# Antibody Fv mutations against a Corynebacterium biotin/lipoyl attachment protein

The target, a biotin/lipoyl attachment protein from Corynebacterium: MKICAPFAGIVRYHVAPGQMVATGDVLATVEAVKLEAPVAAPGPGTIGKLGTDDFADVVGGDELLTLEAGEERP

The starting Fv, with each chain numbered sequentially: VH: QVQLQQPGSELVRPGASVKLSCKASGYTNIPADVHWVKQRPGQGLEWIGNIQTYDGDTNYNEKFKRKATLTVDTSSNTAYMELSSLTSEDSAVYFCTVLRQFYWGQGTSVTVSS VL: DVVMTQTPLSLPVSLGDQASISCRSSQSLLNSNGNTLLHWYLQKPGQSPKLLIYKVSHQFSGVPDRFSGSGSGTDFTLKISRVEAEDLGVYFCSQSGSSSSTFGGGTKLEIK

Modelled complex:
């Protein structure tokens, strides 16, 4: 599934490709003028590819990363 | 959200080793990349190195290659730095930081005293 | 390895003055992705560094508008338009590369 930017800003990634995450883990932060918002995992899975680089400018709806739904660790 | 918890101080003898901890809290996994920074009293900041938490890969400042060893325990969300063969030159505050996210621990003050 | 040089080492000011701090890198900080990862921190005694400006000119959340950053390539400047008592402390520039980071030597902003 695609994880997209909530609004325009500068993205900072908290995760790397191949990393396993749980629901609620922060995947990235998007910072607009004096406002930052975390982008959390909607469910467990494995990080696919990052849609852009750290500190890149993004707009709302831009793909930040892919999350491949996966099994939770037992 | 993310907090990096470090012990406030450590008092150690010359020639000994110390293992400093950096516990990530506020979510279930340690941040992907943890850095360590040294600051002696009244001095600037010196980058020691970093560790990739998902595979344990490390990069060291050449100055610290024989002084510091970085490890991580993902089950406890804790990064560690071991400082060996301590001398008075190692007396400093040591910060752990998720440098690219600008999160900094409070620092651990290490005092090497006979 | 990238060397970061700050000037001045000490900057005495009166409250209300404009202050300007310079940071110079030994090589261009413009990376292959078109980003310049040059950041400015303020450190007060007994505290960890606090971010002021990232990516040359972007104010971090909660930072007063009187702080501004500029520059490119190897030359960078932090400006404080009107110094307040809470601005006193040591300012550091830093660069964050792909495999390492380095810091400037610091500039102490103090009352004359």
């Amino acid at each position: 599934m695609k994880i997209c930017a909530p609004f325009a800003g500068i993205v900072r990634y908290h995760v790397a490709p191949g990393q396993m995450v749980a629901t609620g883990d922060v995947l990235a932060t998007v910072e607009a003028v004096k406002l930052e918002a975390p982008v959390a995992a909607p469910g467990p899975g494995t990080i696919g590819k990052l849609g852009t680089d750290d500190f890149a400018d993004v707009v709302g709806g831009d793909e930040l990363l892919t999350l491949e739904a996966g099994e939770e660790r037992p | 959200q993310v907090q990096l918890q470090q012990p406030g101080s450590e008092l150690v003898r010359p020639g000994a080793s110390v293992k400093l901890s950096c516990k990530a809290s506020g979510y279930t996994n340690i941040p992907a990349d943890v850095h360590w920074v040294k600051q002696r009293p009244g001095q600037g900041l010196e980058w020691i190195g970093n560790i990739q938490t998902y595979d344990g890969d490390t990069n060291y400042n050449e100055k610290f290659k024989r002084k510091a060893t970085l490890t991580v325990d993902t089950s406890s969300n804790t990064a560690y730095m071991e400082l060996s063969s301590l001398t008075s030159e190692d007396s400093a505050v040591y910060f752990c930081t998720v440098l690219r996210q600008f999160y900094w621990g409070q620092g651990t003050s290490v005092t090497v005293s006979s | 390895d990238v060397v970061m040089t700050q000037t001045p080492l000490s900057l005495p000011v009166s409250l209300g003055d404009q202050a300007s701090i310079s940071c110079r890198s030994s090589q261009s900080l413009l990376n292959s992705n078109g980003n310049t990862l040059l950041h400015w921190y303020l450190q007060k005694p007994g505290q960890s560094p606090k971010l002021l400006i990232y990516k040359v000119s972007h104010q971090f959340s909660g930072v007063p508008d009187r702080f501004s950053g500029s520059g490119s390539g190897t030359d960078f400047t932090l400006k404080i338009s009107r110094v307040e008592a809470e601005d006193l402390g040591v300012y550091f520039c830093s660069q964050s590369g792909s495999s390492s980071s380095t810091f400037g030597g610091g500039t102490k902003l103090e009352i004359k």

All structures and binding effects here came from a model's predictions, and none was measured.

## CDR-H3, CDR-H1 and light position 60

Round 1 was heavy F102→L + light F60→V. Heavy F102 in CDR-H3 had rested against target R12 and F55, and light F60 in CDR-L2 against target E31. The pair was predicted to bind worse than the starting design, which remained the parent. The model could not place the variant reliably. Swapping both rings for smaller side chains may have removed useful packing, but the blame could not be divided.

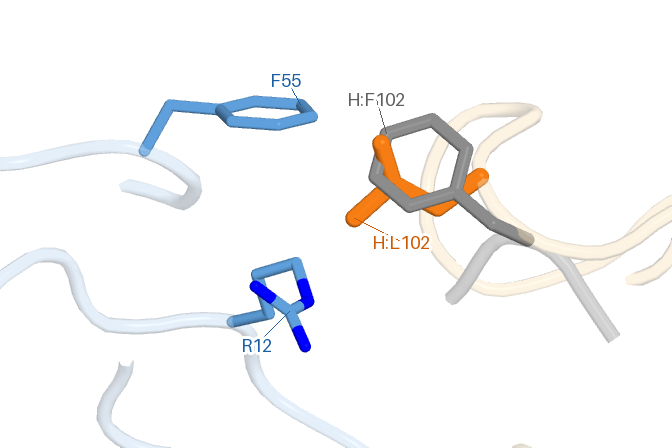
Heavy F102→L beside target R12 and F55, with the old side chain in gray, the new one in orange and target residues in blue. Only one of the repeated predictions is pictured each time, with dashes for its possible hydrogen bonds; some don't hold up in repeat predictions, and the text doesn't count them.

Round 2 combined heavy A32→L + heavy R100→K. The CDR-H1 alanine had contacted target V15, while the CDR-H3 arginine only grazed target D54 and F55. Predicted binding improved, and this became the parent. Heavy K100 formed a salt bridge with target D54, hydrogen-bonded to the Y13 backbone and lay against D54 and F55. Heavy L32 had no consistent contact yet, and light N33 and H39 lost some packing. Lysine's slimmer tip may have fitted better, although neither mutation was tested alone.

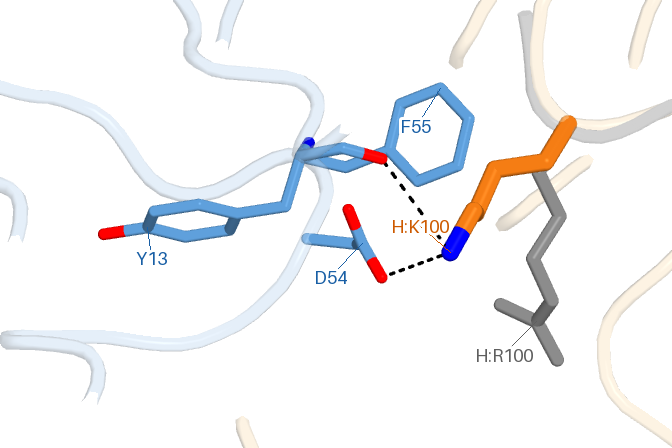
Heavy R100→K with target Y13, D54 and F55.

In round 3, heavy P31→Q replaced a CDR-H1 proline that had no regular contact with the target. It scored below the parent and was dropped. The glutamine merely brushed target H14 and Q19. Proline restricts the backbone, so it may have been holding the loop in a useful shape.

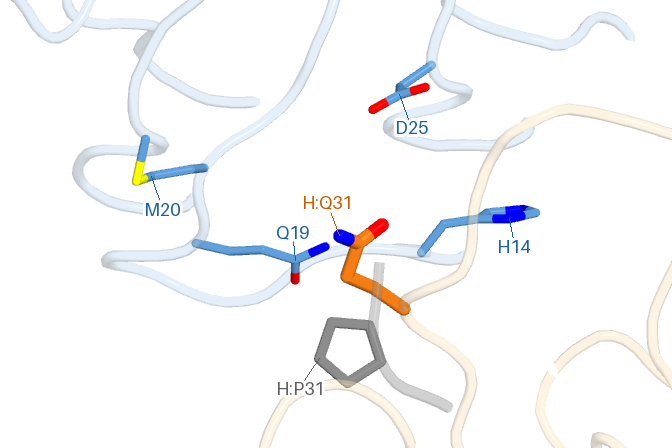
Heavy P31→Q near target H14, Q19, M20 and D25.

Round 4 tried heavy N29→F + light F60→L. Heavy N29 had skimmed target Q19 and M20, and light F60 still lay against target E31. By the model, this variant was far less likely to bind, so the parent stayed. No dependable pose emerged. As in round 1, an aliphatic residue at light 60 offered nothing to the nearby glutamate, but a second mutation again obscured the cause.

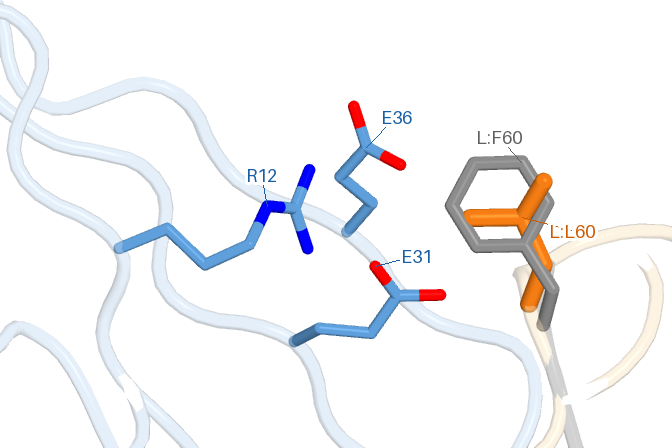
Light F60→L, overlaid on the earlier design's pose, with target R12, E31 and E36.

Round 5 made heavy D33→E + light F60→K. The CDR-H1 aspartate had no lasting target contact, and the phenylalanine leaned on target E31. The result was expected to be a stronger binder and took over as parent. Light K60 kept the packing and formed salt bridges with target E31 and E36, despite the like charge of target R12 close by. Light N33 regained target D53, while heavy Y54 lost its packing on target Q19 and heavy K100 its packing on D54. Heavy E33 still made no steady contact, so charge pairing at light 60 was the likelier explanation.

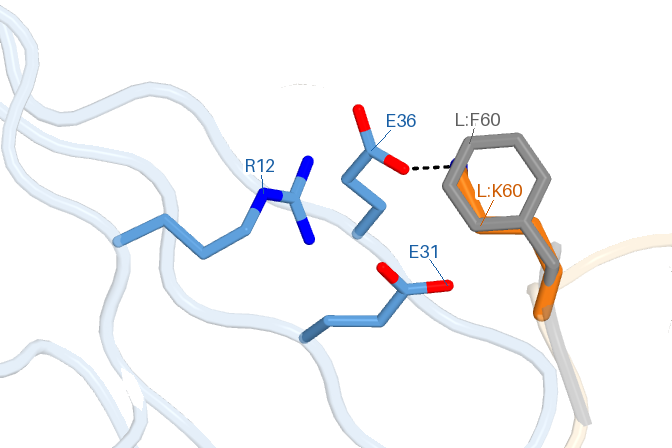
Light F60→K among target R12, E31 and E36.

## Heavy position 32 and the surrounding loops

Round 6 paired heavy L32→P + light Y54→R. In the current parent, heavy L32 covered target H14, V15 and A16, and the framework residue light Y54 spanned target I10, E31 and F55. Predicted binding was greatly reduced, and both were discarded. The proline retained H14 and V15, the arginine only F55. The pose shifted, with heavy Q101 losing target R12 and H14, while heavy Y54 reached target G18 and Q19 and light N31 bonded to D53. Arginine probably could not replace the ring's broad packing surface, though the proline may have contributed.

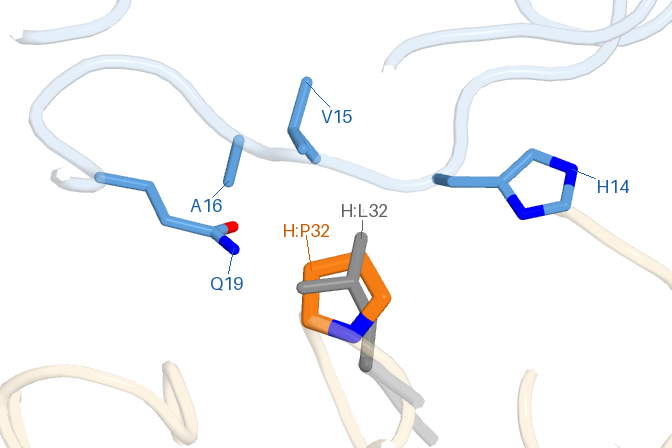
Heavy L32→P against target H14, V15, A16 and Q19.

Round 7 tested heavy N29→F + heavy L32→P. The asparagine had been loosely near target H14, V15, Q19, V21, D25 and V26, and the leucine sat on H14 through A16. Predicted binding was essentially unchanged, and the parent was retained. Heavy F29 settled onto target V15, Q19 and D25, heavy P32 kept the leucine's partners, and light H39 touched target F55 again. Both mutations were therefore tolerable in this combination, though a gain from one could have masked a loss from the other.

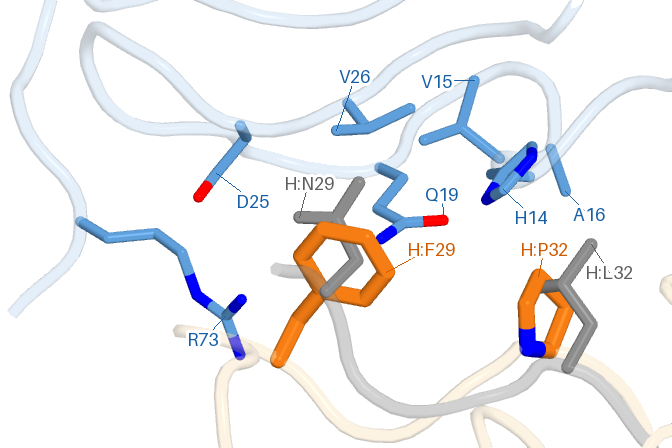
Heavy N29→F + heavy L32→P with target H14, V15, A16, Q19, D25, V26 and R73.

Next, round 8 introduced heavy Y27→G + heavy L32→W. The CDR-H1 tyrosine had no stable target contact at this stage, while the leucine lay over target H14, V15 and A16. This design was predicted to bind worse and was set aside. Tryptophan touched the same residues, light N33 gained a hydrogen bond to target D53, and light H39 met F55. The contacts did not explain the decline; glycine may have loosened the loop, or tryptophan crowded it.

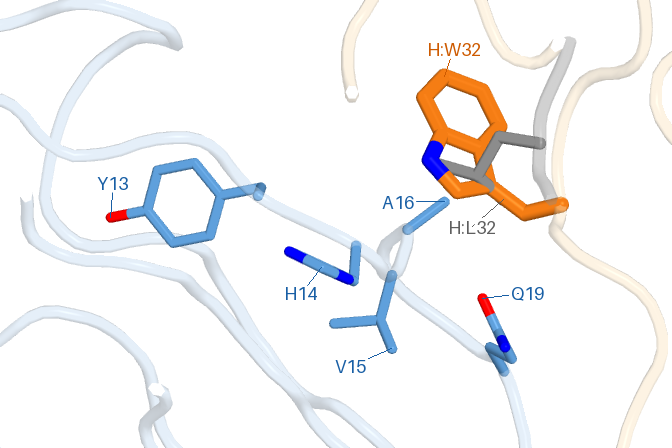
Heavy L32→W alongside target Y13, H14, V15, A16 and Q19.

Round 9 was heavy Q101→V + light L37→F. The CDR-H3 glutamine had hydrogen-bonded to target R12, H14 and the Y13 backbone, and also rested on H14. The CDR-L1 leucine had contacted target F55. The variant scored far below the parent and went no further. Its position on the target could not be predicted with confidence. Valine's side chain cannot form hydrogen bonds, making that loss a plausible cause, though the larger residue at light 37 could also have hurt.

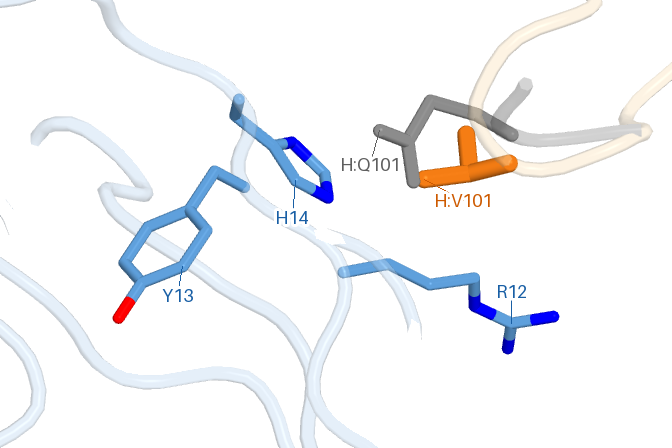
Heavy Q101→V next to target R12, Y13 and H14.

Round 10 joined heavy L32→P + light N33→S, changing the leucine over target H14 through A16 and the CDR-L1 asparagine against target D53. A weaker binder was expected, so the parent stood. The serine hydrogen-bonded to D53 and light H39 gained target F55, but the proline missed A16. That gap also appeared in round 6 and not in round 7, suggesting that proline's fit depended on its context. The serine's share remained unknown.

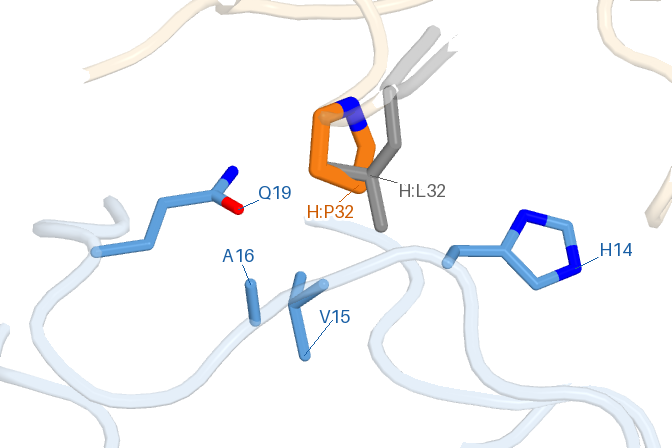
Heavy L32→P facing target H14, V15, A16 and Q19.

## The light-chain loops

Round 11 changed only light S96→L, a CDR-L3 position with no persistent target contact. The model rated it more likely to bind, and it became the new parent. The leucine made no steady contact either, so the interface offered no direct explanation. It may have filled space within the Fv and steadied neighbouring loops.

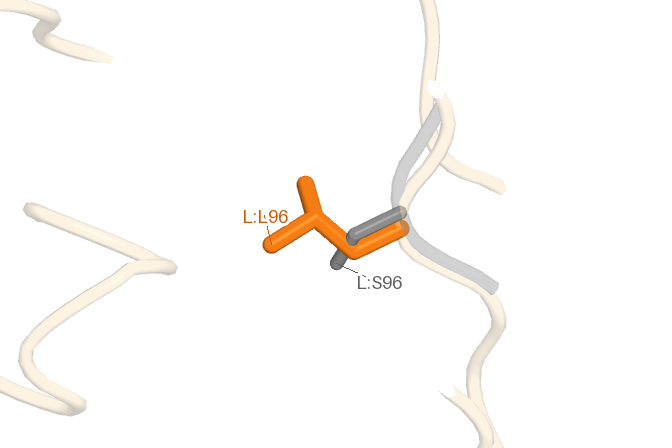
Light S96→L, with no target residue close enough to be drawn.

In round 12, light H58→N altered a CDR-L2 residue lying against target I10. It scored about level with the parent and was not carried forward. Asparagine touched I10 too, suggesting that this contact did not require the histidine ring.

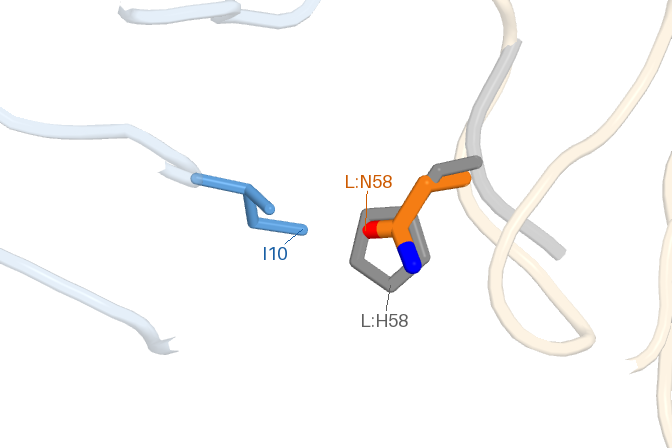
Light H58→N beside target I10.

Round 13 brought heavy L32→H + light K55→N. The leucine had covered target H14 through A16. The CDR-L2 lysine had lain against target F55, hydrogen-bonded to its backbone and formed a salt bridge with D57. The pair was predicted to bind much worse and was rejected. Asparagine preserved the F55 interactions but lost the salt bridge, and histidine lost target H14. New contacts from heavy Y54, heavy K100 and light N33 did not compensate. Removing a positive charge beside D57 probably mattered, though it was not isolated.

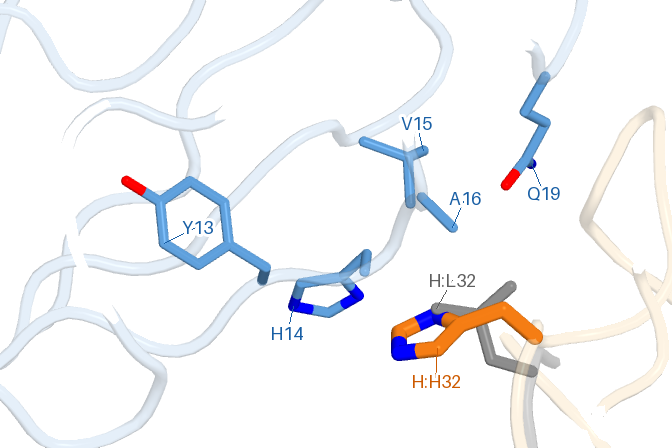
Heavy L32→H near target Y13, H14, V15, A16 and Q19.

## The end of CDR-H3 and the light-chain contacts

Round 14 combined heavy Y103→F + light L37→F. The tyrosine had only glanced off target H14, and the leucine sat against target F55. Predicted binding was reduced, leaving the parent in place. Heavy F103 had no steady contact, while light F37 still met F55. Heavy Y54 gained a hydrogen bond to the target G18 backbone, but the salt bridges from heavy K100 to target D54 and light K55 to D57 disappeared, as did light N33's packing on D53. The bulkier residue at light 37 may have disturbed this acidic stretch, which would also fit round 9.

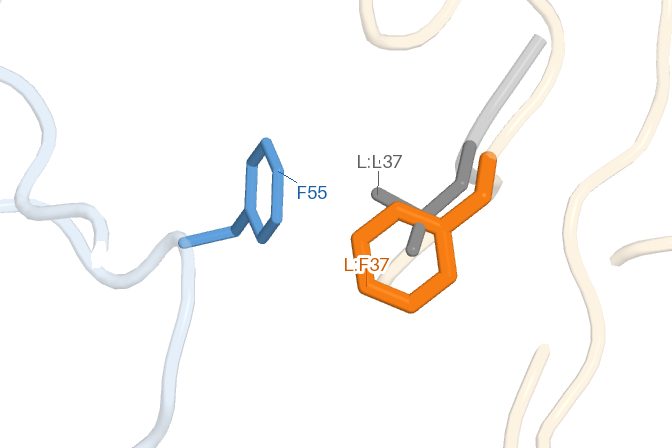
Light L37→F against target F55.

Round 15 tried heavy Y103→W + light S61→G. Heavy Y103 was marginally in touch with target H14. Light S61 in CDR-L2 had hydrogen-bonded to target E31 through both backbone and side chain, and touched L35. The model found it about as likely to bind as the parent, which was kept. Tryptophan packed against H14 and heavy Y54 bonded to the target G18 backbone, while glycine retained only the backbone bond to E31. Gains and losses may have cancelled.

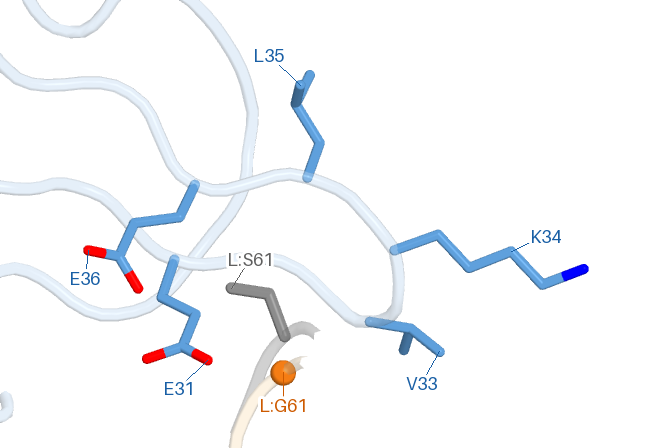
Light S61→G with target E31, V33, K34, L35 and E36.

Round 16 made the single mutation light K60→Y, replacing the lysine paired with target E31 and E36 near R12. It scored below the parent and was not adopted. Tyrosine still lay against E31, but the salt bridges were gone, along with light S61's side-chain bond to E31. This supported the reading of round 5: attraction to the glutamates apparently outweighed repulsion from R12.

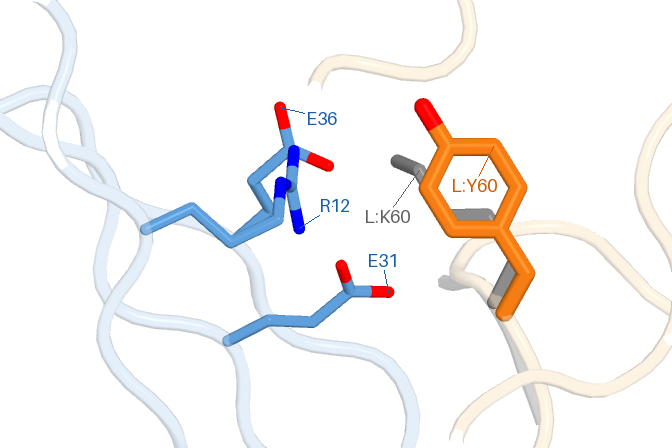
Light K60→Y among target R12, E31 and E36.

Round 17 was heavy F102→M + heavy Y103→T. The phenylalanine had bridged target R12 and F55, and the tyrosine had lightly touched H14. A far weaker binder was expected, and the parent was retained. Methionine kept R12 but lost F55, and threonine made no steady contact. Heavy K100 gained packing on target D54, but heavy Q101 lost its hydrogen bond to R12. Together with round 1, this suggested that heavy 102 needed its ring, although both tests included another mutation.

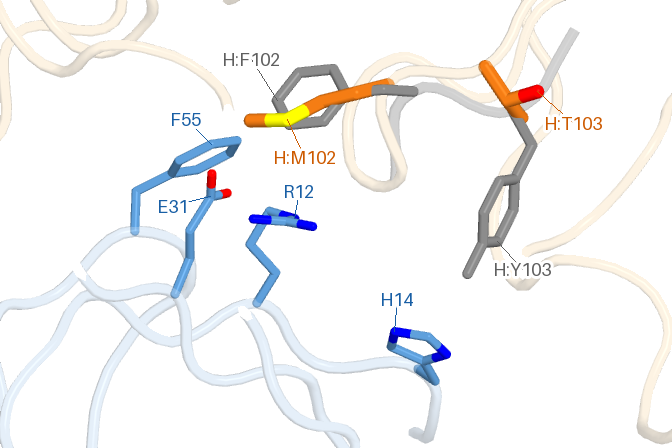
Heavy F102→M + heavy Y103→T with target R12, H14, E31 and F55.

## The interface as a whole

The best design came from round 11 and carried heavy A32→L + heavy D33→E + heavy R100→K + light F60→K + light S96→L. It was predicted to bind far better than the starting Fv, with moderate confidence in the modelled interface.

Its sequence: VH: QVQLQQPGSELVRPGASVKLSCKASGYTNIPLEVHWVKQRPGQGLEWIGNIQTYDGDTNYNEKFKRKATLTVDTSSNTAYMELSSLTSEDSAVYFCTVLKQFYWGQGTSVTVSS VL: DVVMTQTPLSLPVSLGDQASISCRSSQSLLNSNGNTLLHWYLQKPGQSPKLLIYKVSHQKSGVPDRFSGSGSGTDFTLKISRVEAEDLGVYFCSQLGSSSSTFGGGTKLEIK

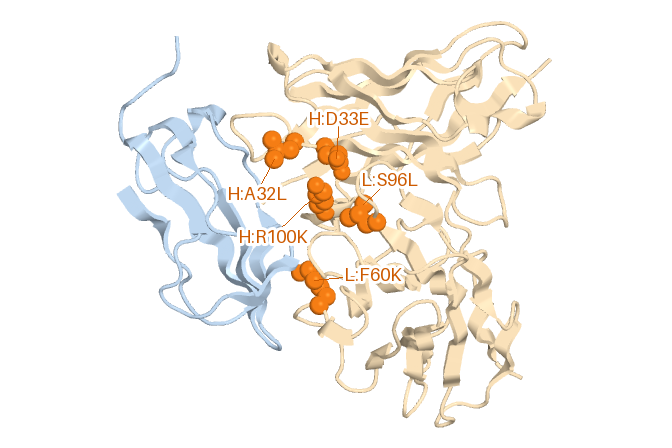
The complete final complex, with the target in pale blue, the binder in pale orange and side chains differing from the start as orange spheres.

The predictions favored positive charges facing the target's acidic residues: light K60 at E31 and E36, light K55 at D57 and heavy K100 at D54. Light K60 had the most direct support. Around target F55 they favored hydrophobic packing from heavy F102, light Y54 and light L37, with rings at the first two and a leucine-sized side chain at the third.

Along target R12 through A16, the preferred design had a hydrogen-bonding glutamine at heavy 101 and leucine at heavy 32. Heavy Y27 and T28 added hydrogen bonds to target H14 and D25, as did light N35 and S61 to D54 and E31. Proline at heavy 31 and leucine at light 96 were favored without steady target contacts, while light 58 tolerated asparagine.

The predictions argued against neutralizing light K55 or K60, removing the rings at heavy 102 or light 54, enlarging light 37, or giving up the polar side chain at heavy 101. Most of those warnings came from paired mutations, so they were less certain than the single-mutation results.